# Shaping a minibinder for a sugar-phosphate isomerase

An exposed strand poses a mixed chemical problem: its backbone offers hydrogen bonds, while the side chains around it range from oily to charged. This site on an RpiB/LacA/LacB family sugar-phosphate isomerase has such a strand, bordered by loops and helices, and a binder must make up for the water it displaces from all of them.

Target sequence: MVIILGADHGGYHLKEDLVKYFESQSIPFLDFSAPELDPKDDYPPIAFRVGEEVVKKNAKGILICGSGIGISIAANKVRGVRAAPLKSVTEVILARLHNDLNILCFNGLEFEKEAEEALLKGNYQNLLSLKPRKRTGHEVIPLVEAFLNTPFEGGRHQKRVSYIENYEKS

Starting minibinder, 78 residues: MDEEDERFAEELAKVRIYFPPDAARFDFDPDDPEANARTPRERELAELFRMAADLFEGALGRRRFRRLFRAHIARYRR

Predicted starting complex, target first:
């Protein structure tokens, strides 16, 4: 299985950790991210490009942005993509078994508890000034392994995936 | 370097492709990369070569692309 990667600036460092991991495991990949950290890049074109290649080649993709949410939303606009921002091995295994997830999305940044408390009080200004922590490859490698090693179960689950595919045709 | 060689270099710069070291030992058929693949690993490498070929074929004429792609991959066989 050849892996297709993409990240904006919010996910760049986590993507580079994954590149090192894939190189260490001799896992082939294509990386459509900016060649160097580009603080001004936008996640939607990256998501579209990766999504198109994943569908065209029937491959698996990994997409990373700051929250993982926006890049997942954009990827799902590509017909045939099934993308989700997932946080646990259990979620990844279920998404593979039941939903034929073909793009796994990650947040590249973790906000501190203080940022969460401020957001709950409606203080939305200057989140980046709260200096979120950059996630590391070690945090996500178990999820990546689950993604690559868990088959789609098929059967009754194929029917449900087909509903989504049919809706995309309309 | 002509216009098509320049376009190939430009397209190659837009994507990072990781060819594992054992890819250099796989003797793929550029017209049908899977023809010589016998193991699951060799089929994976053949898929990589097909994906790479598909990325660049549209930027160049068919014969020129195959020549340049073979030369590019040959660096990894050593």

All structures and outcomes here are computed rather than measured, with each effect drawn from comparing predicted interfaces.

In the starting design, binder R16 and Y18 pair backbone to backbone with target D31 and F29, while the binder's third helix lies across target V2, P28, L30 and F32. Each variant is compared with the parent, meaning the best design so far. Mutated positions always belong to the binder.

## Variant 1

Q: Would L to F at position 48 disrupt binding to the target?

A: No, it is predicted to enhance binding. In the binder's third helix, leucine rests against target V2 and P28. Phenylalanine keeps both and also reaches target F29 and L30, so the larger ring probably covers this nonpolar patch more fully. The gain comes even though binder E44, E47 and D54 lose their packing against target P28, V2 and K57, respectively. F48 is carried forward.

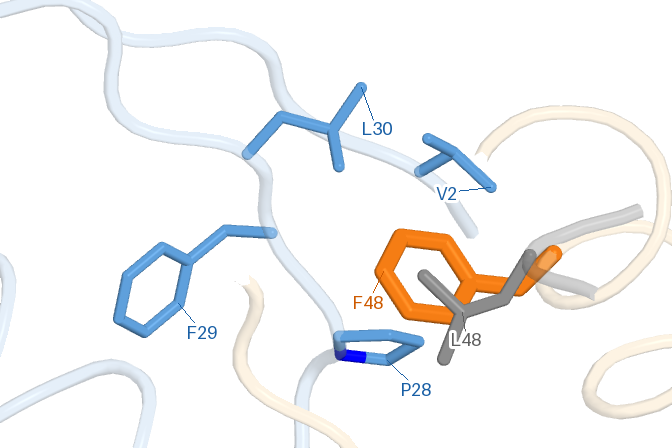
L to F at position 48 beside target V2, P28, F29 and L30, with the old side chain gray, the new one orange and target residues blue. Dashes in these pictures mark polar contacts in a single prediction; the description keeps to bonds found in a majority of the models.

## Variant 2

Q: Does R to K at position 25 gain or lose affinity relative to the parent?

A: Neither; predicted affinity is about the same. This second-helix position keeps its positive charge, and neither side chain has a steady contact with the target. The parent stays.

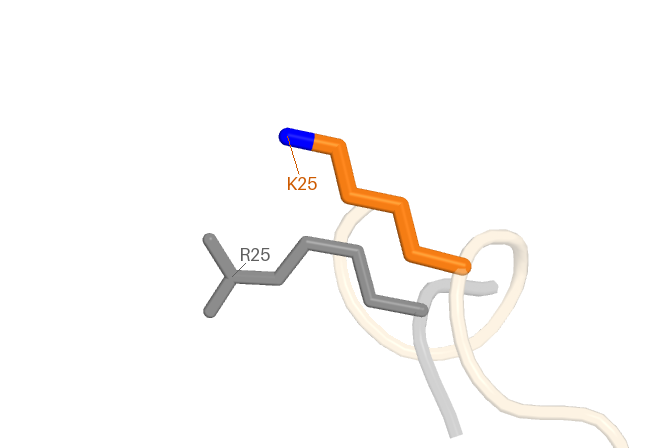
R to K at position 25, with no target residue near enough to draw.

## Variant 3

Q: In the model, does D to E at position 5 tighten or loosen the complex?

A: Neither; the modelled complex is about as tight as before. The mutation lengthens an acidic side chain in the first helix by one carbon, but neither version engages the target. D5 is retained.

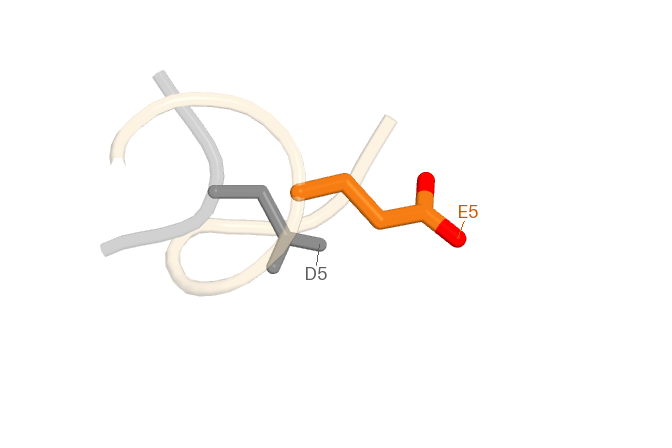
D to E at position 5, with no target residue close enough to show.

## Variant 4

Q: Would D to T at position 2 disrupt binding?

A: No, predicted binding looks undisturbed. Threonine removes a negative charge from the loop at the start of the binder, where neither residue makes lasting contact with the target. The mutation is not kept.

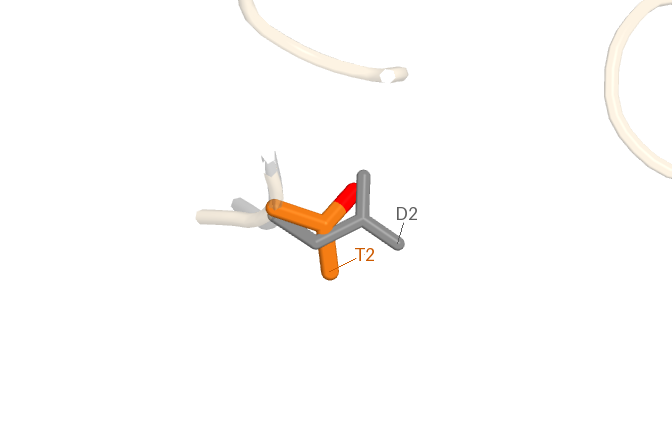
D to T at position 2, with no target residue within drawing range.

## Variant 5

Q: Could you tell me whether R to L at position 41 loses or gains affinity?

A: It loses a great deal of predicted affinity. In the parent, this third-helix arginine hydrogen-bonds to the backbone of target S26. Leucine's shorter, nonpolar side chain cannot make that bond, which may remove an anchor on the target loop. The variant cannot be placed reliably on the target, so its contacts are unknown. R41 stays.

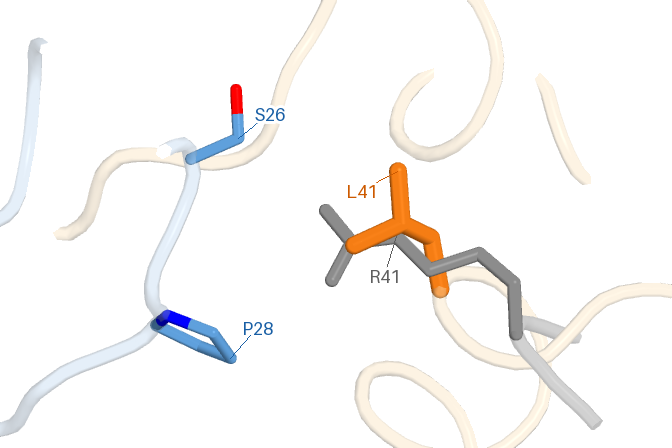
R to L at position 41 near target S26 and P28, with the variant laid onto the parent's pose.

## Variant 6

Q: Does Y to N at position 18 tighten or loosen the modelled complex?

A: It loosens the modelled complex. From the binder's strand, tyrosine lies against target E23, I27 and F29 and hydrogen-bonds to the E23 backbone. Asparagine preserves the backbone pairing and packing with F29 and finds a hydrogen bond to the I27 backbone, but gives up E23 and the packing against I27. A small amide apparently cannot replace the broad surface of the ring. Y18 stays.

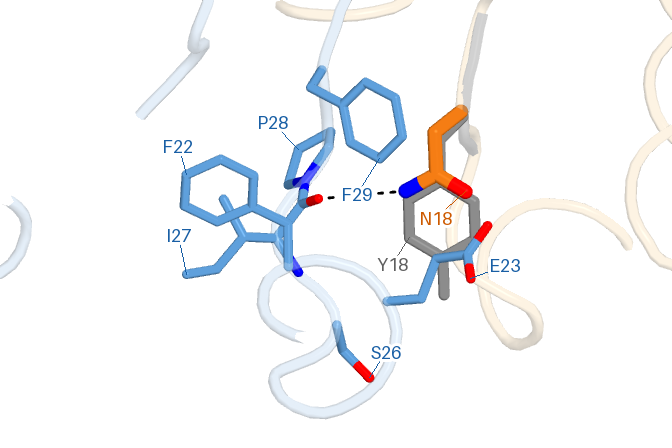
Y to N at position 18 among target residues including E23, I27 and F29.

## Variant 7

Q: Would R to L at position 16, P to V at position 20 and M to G at position 51 together disrupt binding?

A: Yes, predicted binding is severely disrupted. In the parent, R16 on the strand forms salt bridges with target E16 and D31, P20 in the following loop meets target S26 and P28, and M51 in the third helix touches target V2 and K57.

No dependable arrangement emerges for the variant. Leucine removes a charge, valine frees a constrained backbone, and glycine strips away a side chain while tending to destabilize helices. Any of these could contribute, and this variant cannot separate them. None is kept.

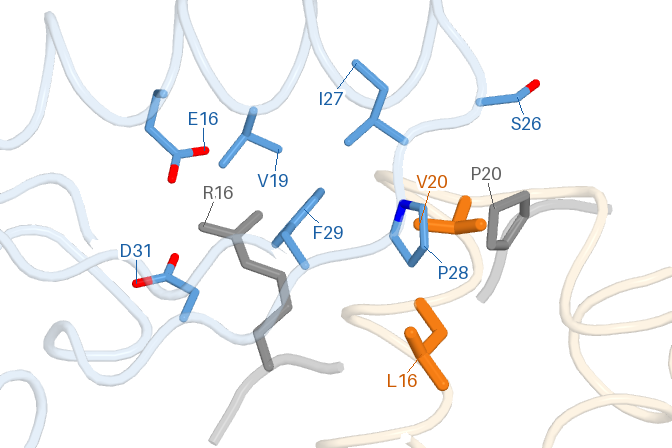
R to L at position 16 and P to V at position 20, laid onto the parent's pose near target E16, S26, P28 and D31.

## Variant 8

Q: Is affinity gained or lost with R to V at position 16, I to T at position 17 and R to D at position 41?

A: Predicted affinity falls sharply. Valine cannot form the salt bridges to target E16 and D31, and threonine adds polarity where I17, on the binder's strand, leans on target L30. Aspartate cannot donate arginine's hydrogen bond to the backbone of target S26.

The variant's position on the target is uncertain. Losing R41 was already costly in variant 5 and might suffice here, but the share of each mutation is unknown. The parent stays.

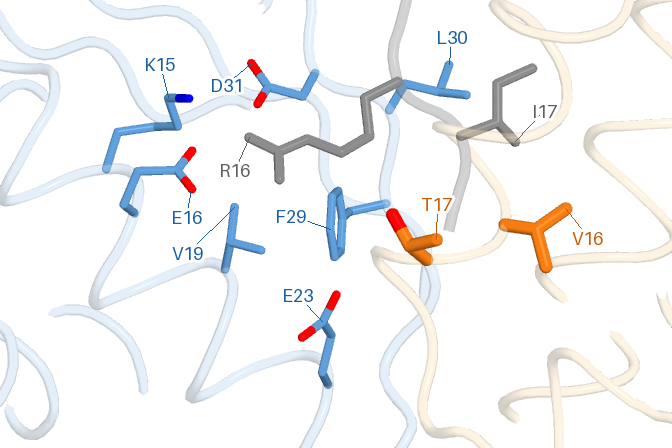
R to V at position 16 and I to T at position 17, laid onto the parent's pose near target E16, V19, L30 and D31.

## Variant 9

Q: In the model, does L to F at position 55 tighten or loosen the complex?

A: It greatly loosens the predicted complex. Leucine in the third helix fits against target L30, F32 and K57, whereas phenylalanine keeps only F32. A salt bridge appears between binder D54 and target K57 but does not make up the difference. The exchange that helped at position 48 seems to be a poor match here, perhaps because a rigid ring cannot settle where branched leucine does. L55 stays.

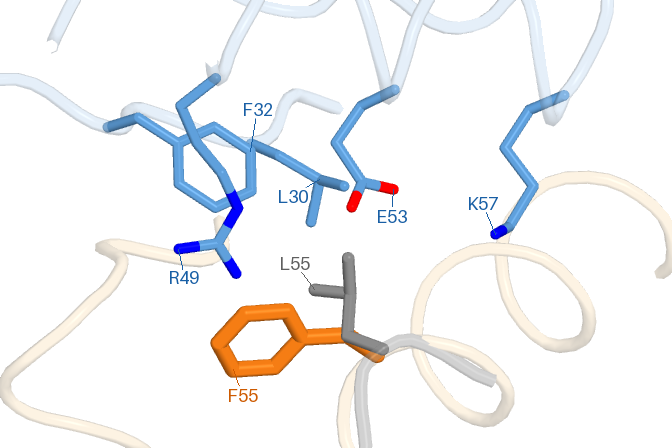
L to F at position 55 beside target L30, F32, R49, E53 and K57.

## Variant 10

Q: Would I to T at position 17, Y to H at position 18 and F to H at position 48 disrupt binding?

A: Yes, the predicted disruption is large. In the parent, I17 touches target L30, Y18 covers target E23, I27 and F29, and F48 spans target V2, P28, F29 and L30. All three replacements are smaller and more polar, which plausibly weakens the hydrophobic center of the interface. The variant has no trustworthy binding geometry, and no single mutation can be blamed. All are dropped.

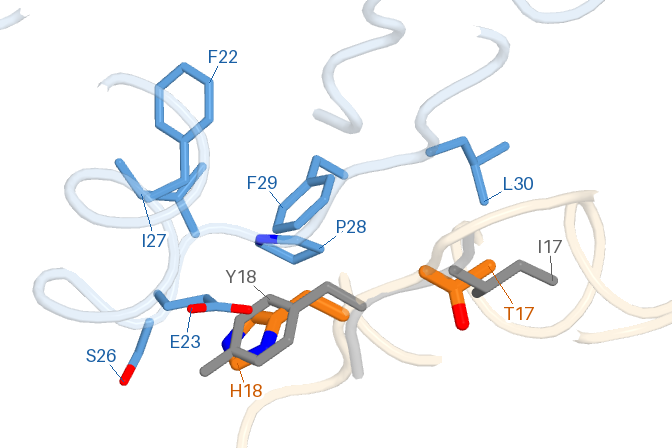
Y to H at position 18 and I to T at position 17 near target E23, I27, F29 and L30.

## Variant 11

Q: Does combining E to P at position 3, A to R at position 9 and E to P at position 57 lose or gain affinity?

A: It gains predicted affinity. Positions 3 and 9 lie in the first helix and position 57 in a loop. None touches the target steadily before or after, so contacts do not explain the result. The prolines may stiffen the binder, or the more positive net charge may matter, but neither idea is tested separately. All three mutations enter the new parent.

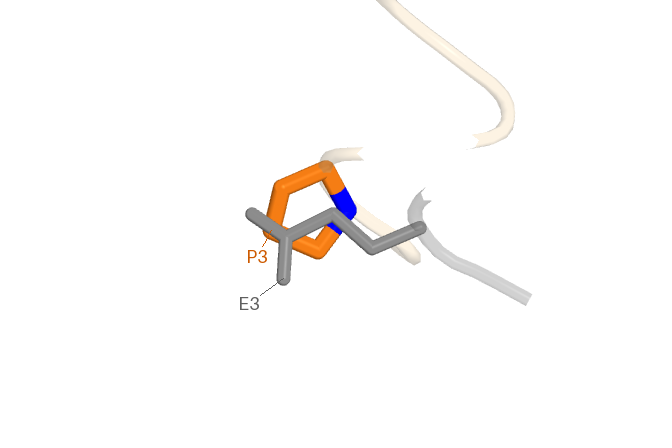
E to P at position 3, with no target residue near enough to draw.

## Variant 12

Q: Does L to S at position 55 tighten or loosen the computed complex?

A: It loosens the computed complex. Serine makes a hydrogen bond to target K57 but surrenders leucine's packing against target L30 and F32. Taken with the phenylalanine of variant 9, this suggests that the position needs both a nonpolar surface and a suitable shape. L55 is retained.

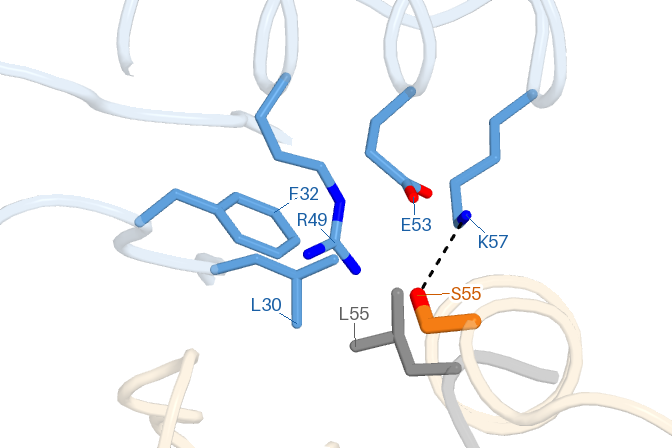
L to S at position 55 beside target L30, F32, R49, E53 and K57.

## Variant 13

Q: Would P to H at position 20 disrupt binding?

A: Yes, binding is predicted to be much weaker. The loop proline nestles against target S26 and P28, while histidine touches only S26. Binder R41 also loses its hydrogen bond to the S26 backbone, so a bulkier side chain on a freer backbone may disturb a neighboring anchor as well. P20 stays.

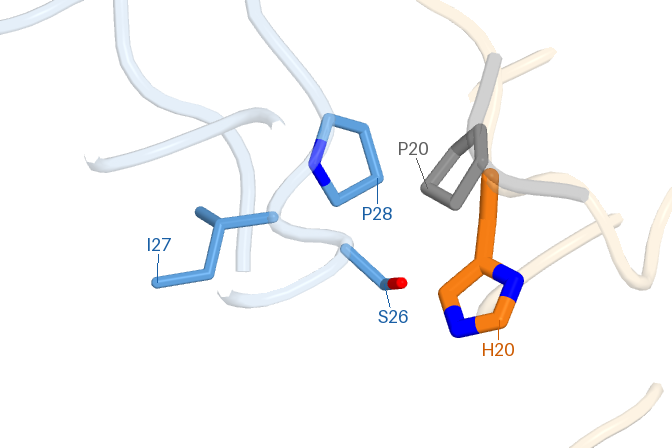
P to H at position 20 beside target S26, I27 and P28.

## Variant 14

Q: Could you tell me whether P to V at position 20, on its own, loses or gains affinity?

A: It loses predicted affinity, though less than histidine does. Valine keeps target S26 and P28 and adds I27, while binder Y18 loses its hydrogen bond to the backbone of target E23. Touching more residues does not guarantee a better fit. Both replacements lack proline's ring, which may hold the loop in a favorable shape. The parent stays.

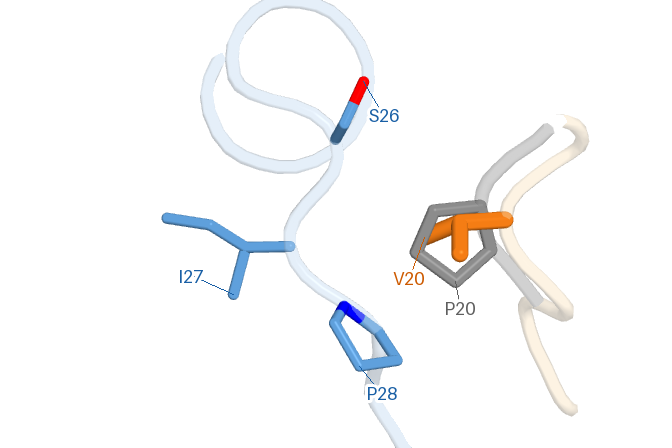
P to V at position 20 beside target S26, I27 and P28.

## Variant 15

Q: In the model, does M to L at position 51 tighten or loosen the complex?

A: Neither; modelled binding is essentially unchanged. Both side chains lie against target V2 and K57, and the variant adds a backbone hydrogen bond to K57 without clear benefit. Either of these similarly sized nonpolar residues appears to serve. M51 is retained.

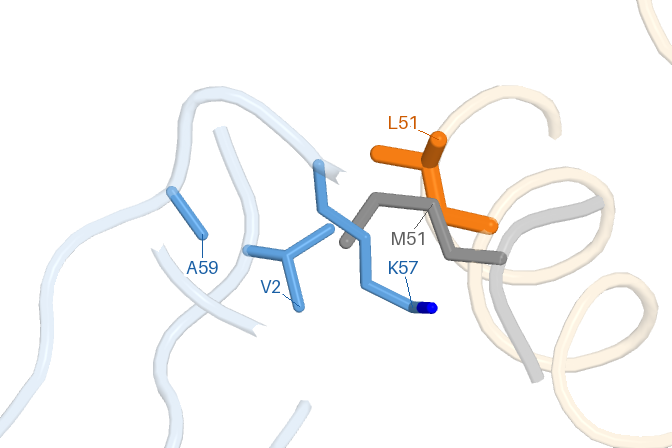
M to L at position 51 beside target V2, K57 and A59.

## Variant 16

Q: Would L to Y at position 68 disrupt binding?

A: No, it enhances predicted binding. Neither residue at this fourth-helix position holds a contact with the target, so the interface offers no direct explanation. An effect on the binder's own packing is possible but unproven. Y68 is carried forward.

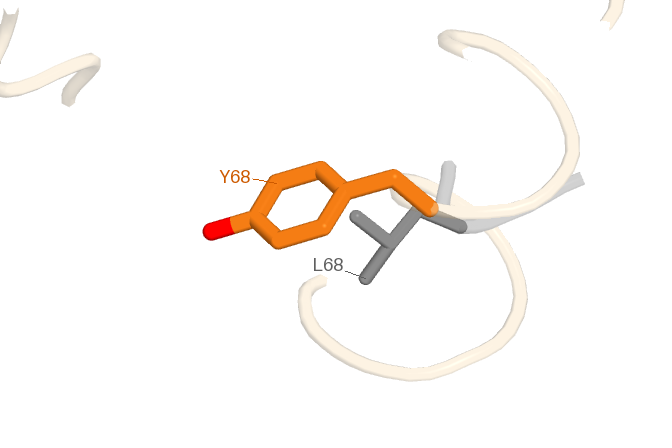
L to Y at position 68, with no target residue close enough to show.

## Variant 17

Q: Does D to E at position 5 gain or lose affinity in the current parent?

A: Neither gain nor loss is predicted. As in variant 3, neither acidic side chain engages the target, and the nearby mutations at positions 3 and 9 do not change the answer. D5 stays.

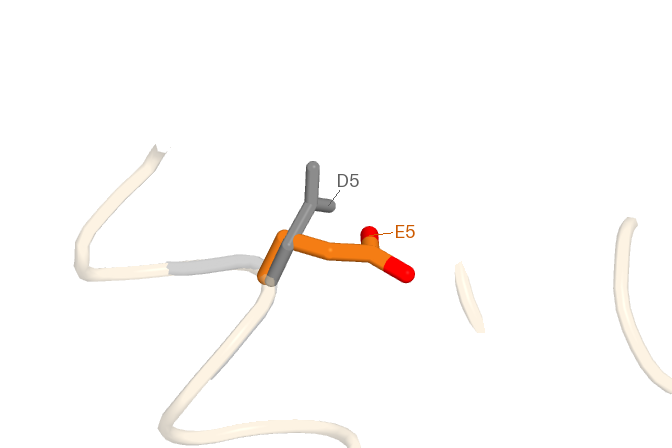
D to E at position 5, with no target residue within drawing range.

## Variant 18

Q: Does P to F at position 30 tighten or loosen the modelled complex?

A: It loosens the modelled complex. This binder loop position has no steady target contact with either residue, so contacts do not account for the loss. Proline may support a turn that phenylalanine holds less well. The mutation is not kept.

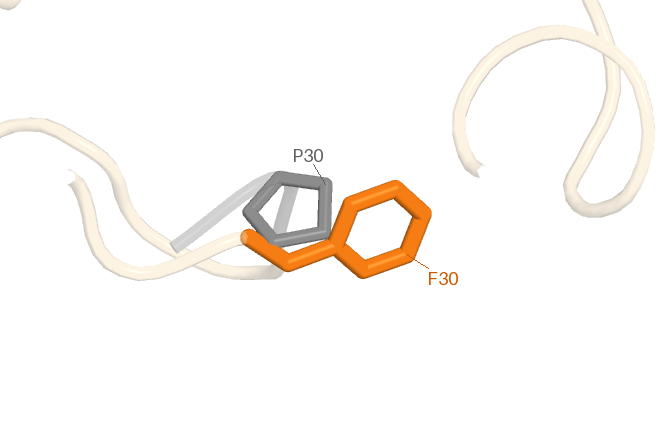
P to F at position 30, with no target residue near enough to draw.

## The final design

The best design is variant 16, predicted to bind far better than the start. It carries E to P at position 3, A to R at position 9, L to F at position 48, E to P at position 57 and L to Y at position 68.

Final sequence: MDPEDERFREELAKVRIYFPPDAARFDFDPDDPEANARTPRERELAEFFRMAADLFPGALGRRRFRRYFRAHIARYRR

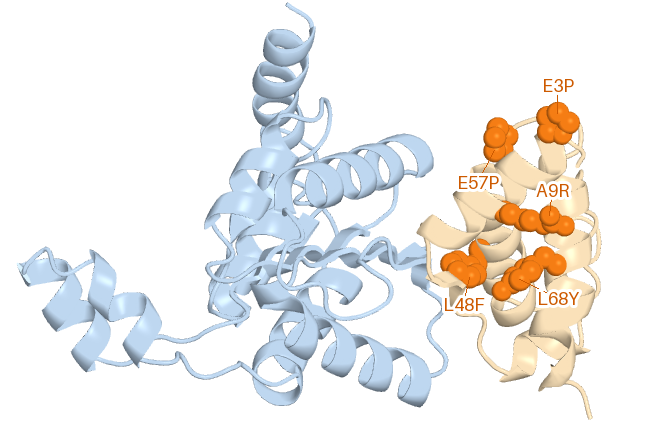
The final complex, with the target pale blue, the binder pale orange and side chains that differ from the start as orange spheres.

## What this target wants

The predictions favor a binder strand that pairs with the backbone of target F29 and D31. Along it, binder Y18 supplies a broad aromatic surface, I17 meets target L30, and R16 offers positive charge to target E16 and D31. The last two are changed only in combinations, so their individual importance is less certain. At the target loop around S26 and P28, the predictions favor proline at binder position 20 and a hydrogen-bonding arginine at 41.

Over the target's nonpolar patch, the favored helix presents phenylalanine at 48, methionine or leucine at 51, and leucine at 55. Positions away from the interface can also matter, for reasons the contacts leave open. The predictions argue against replacing the binder's prolines at 20 and 30, removing the donor at 41, putting small polar residues at 18 or 55, or placing a bulky ring at 55.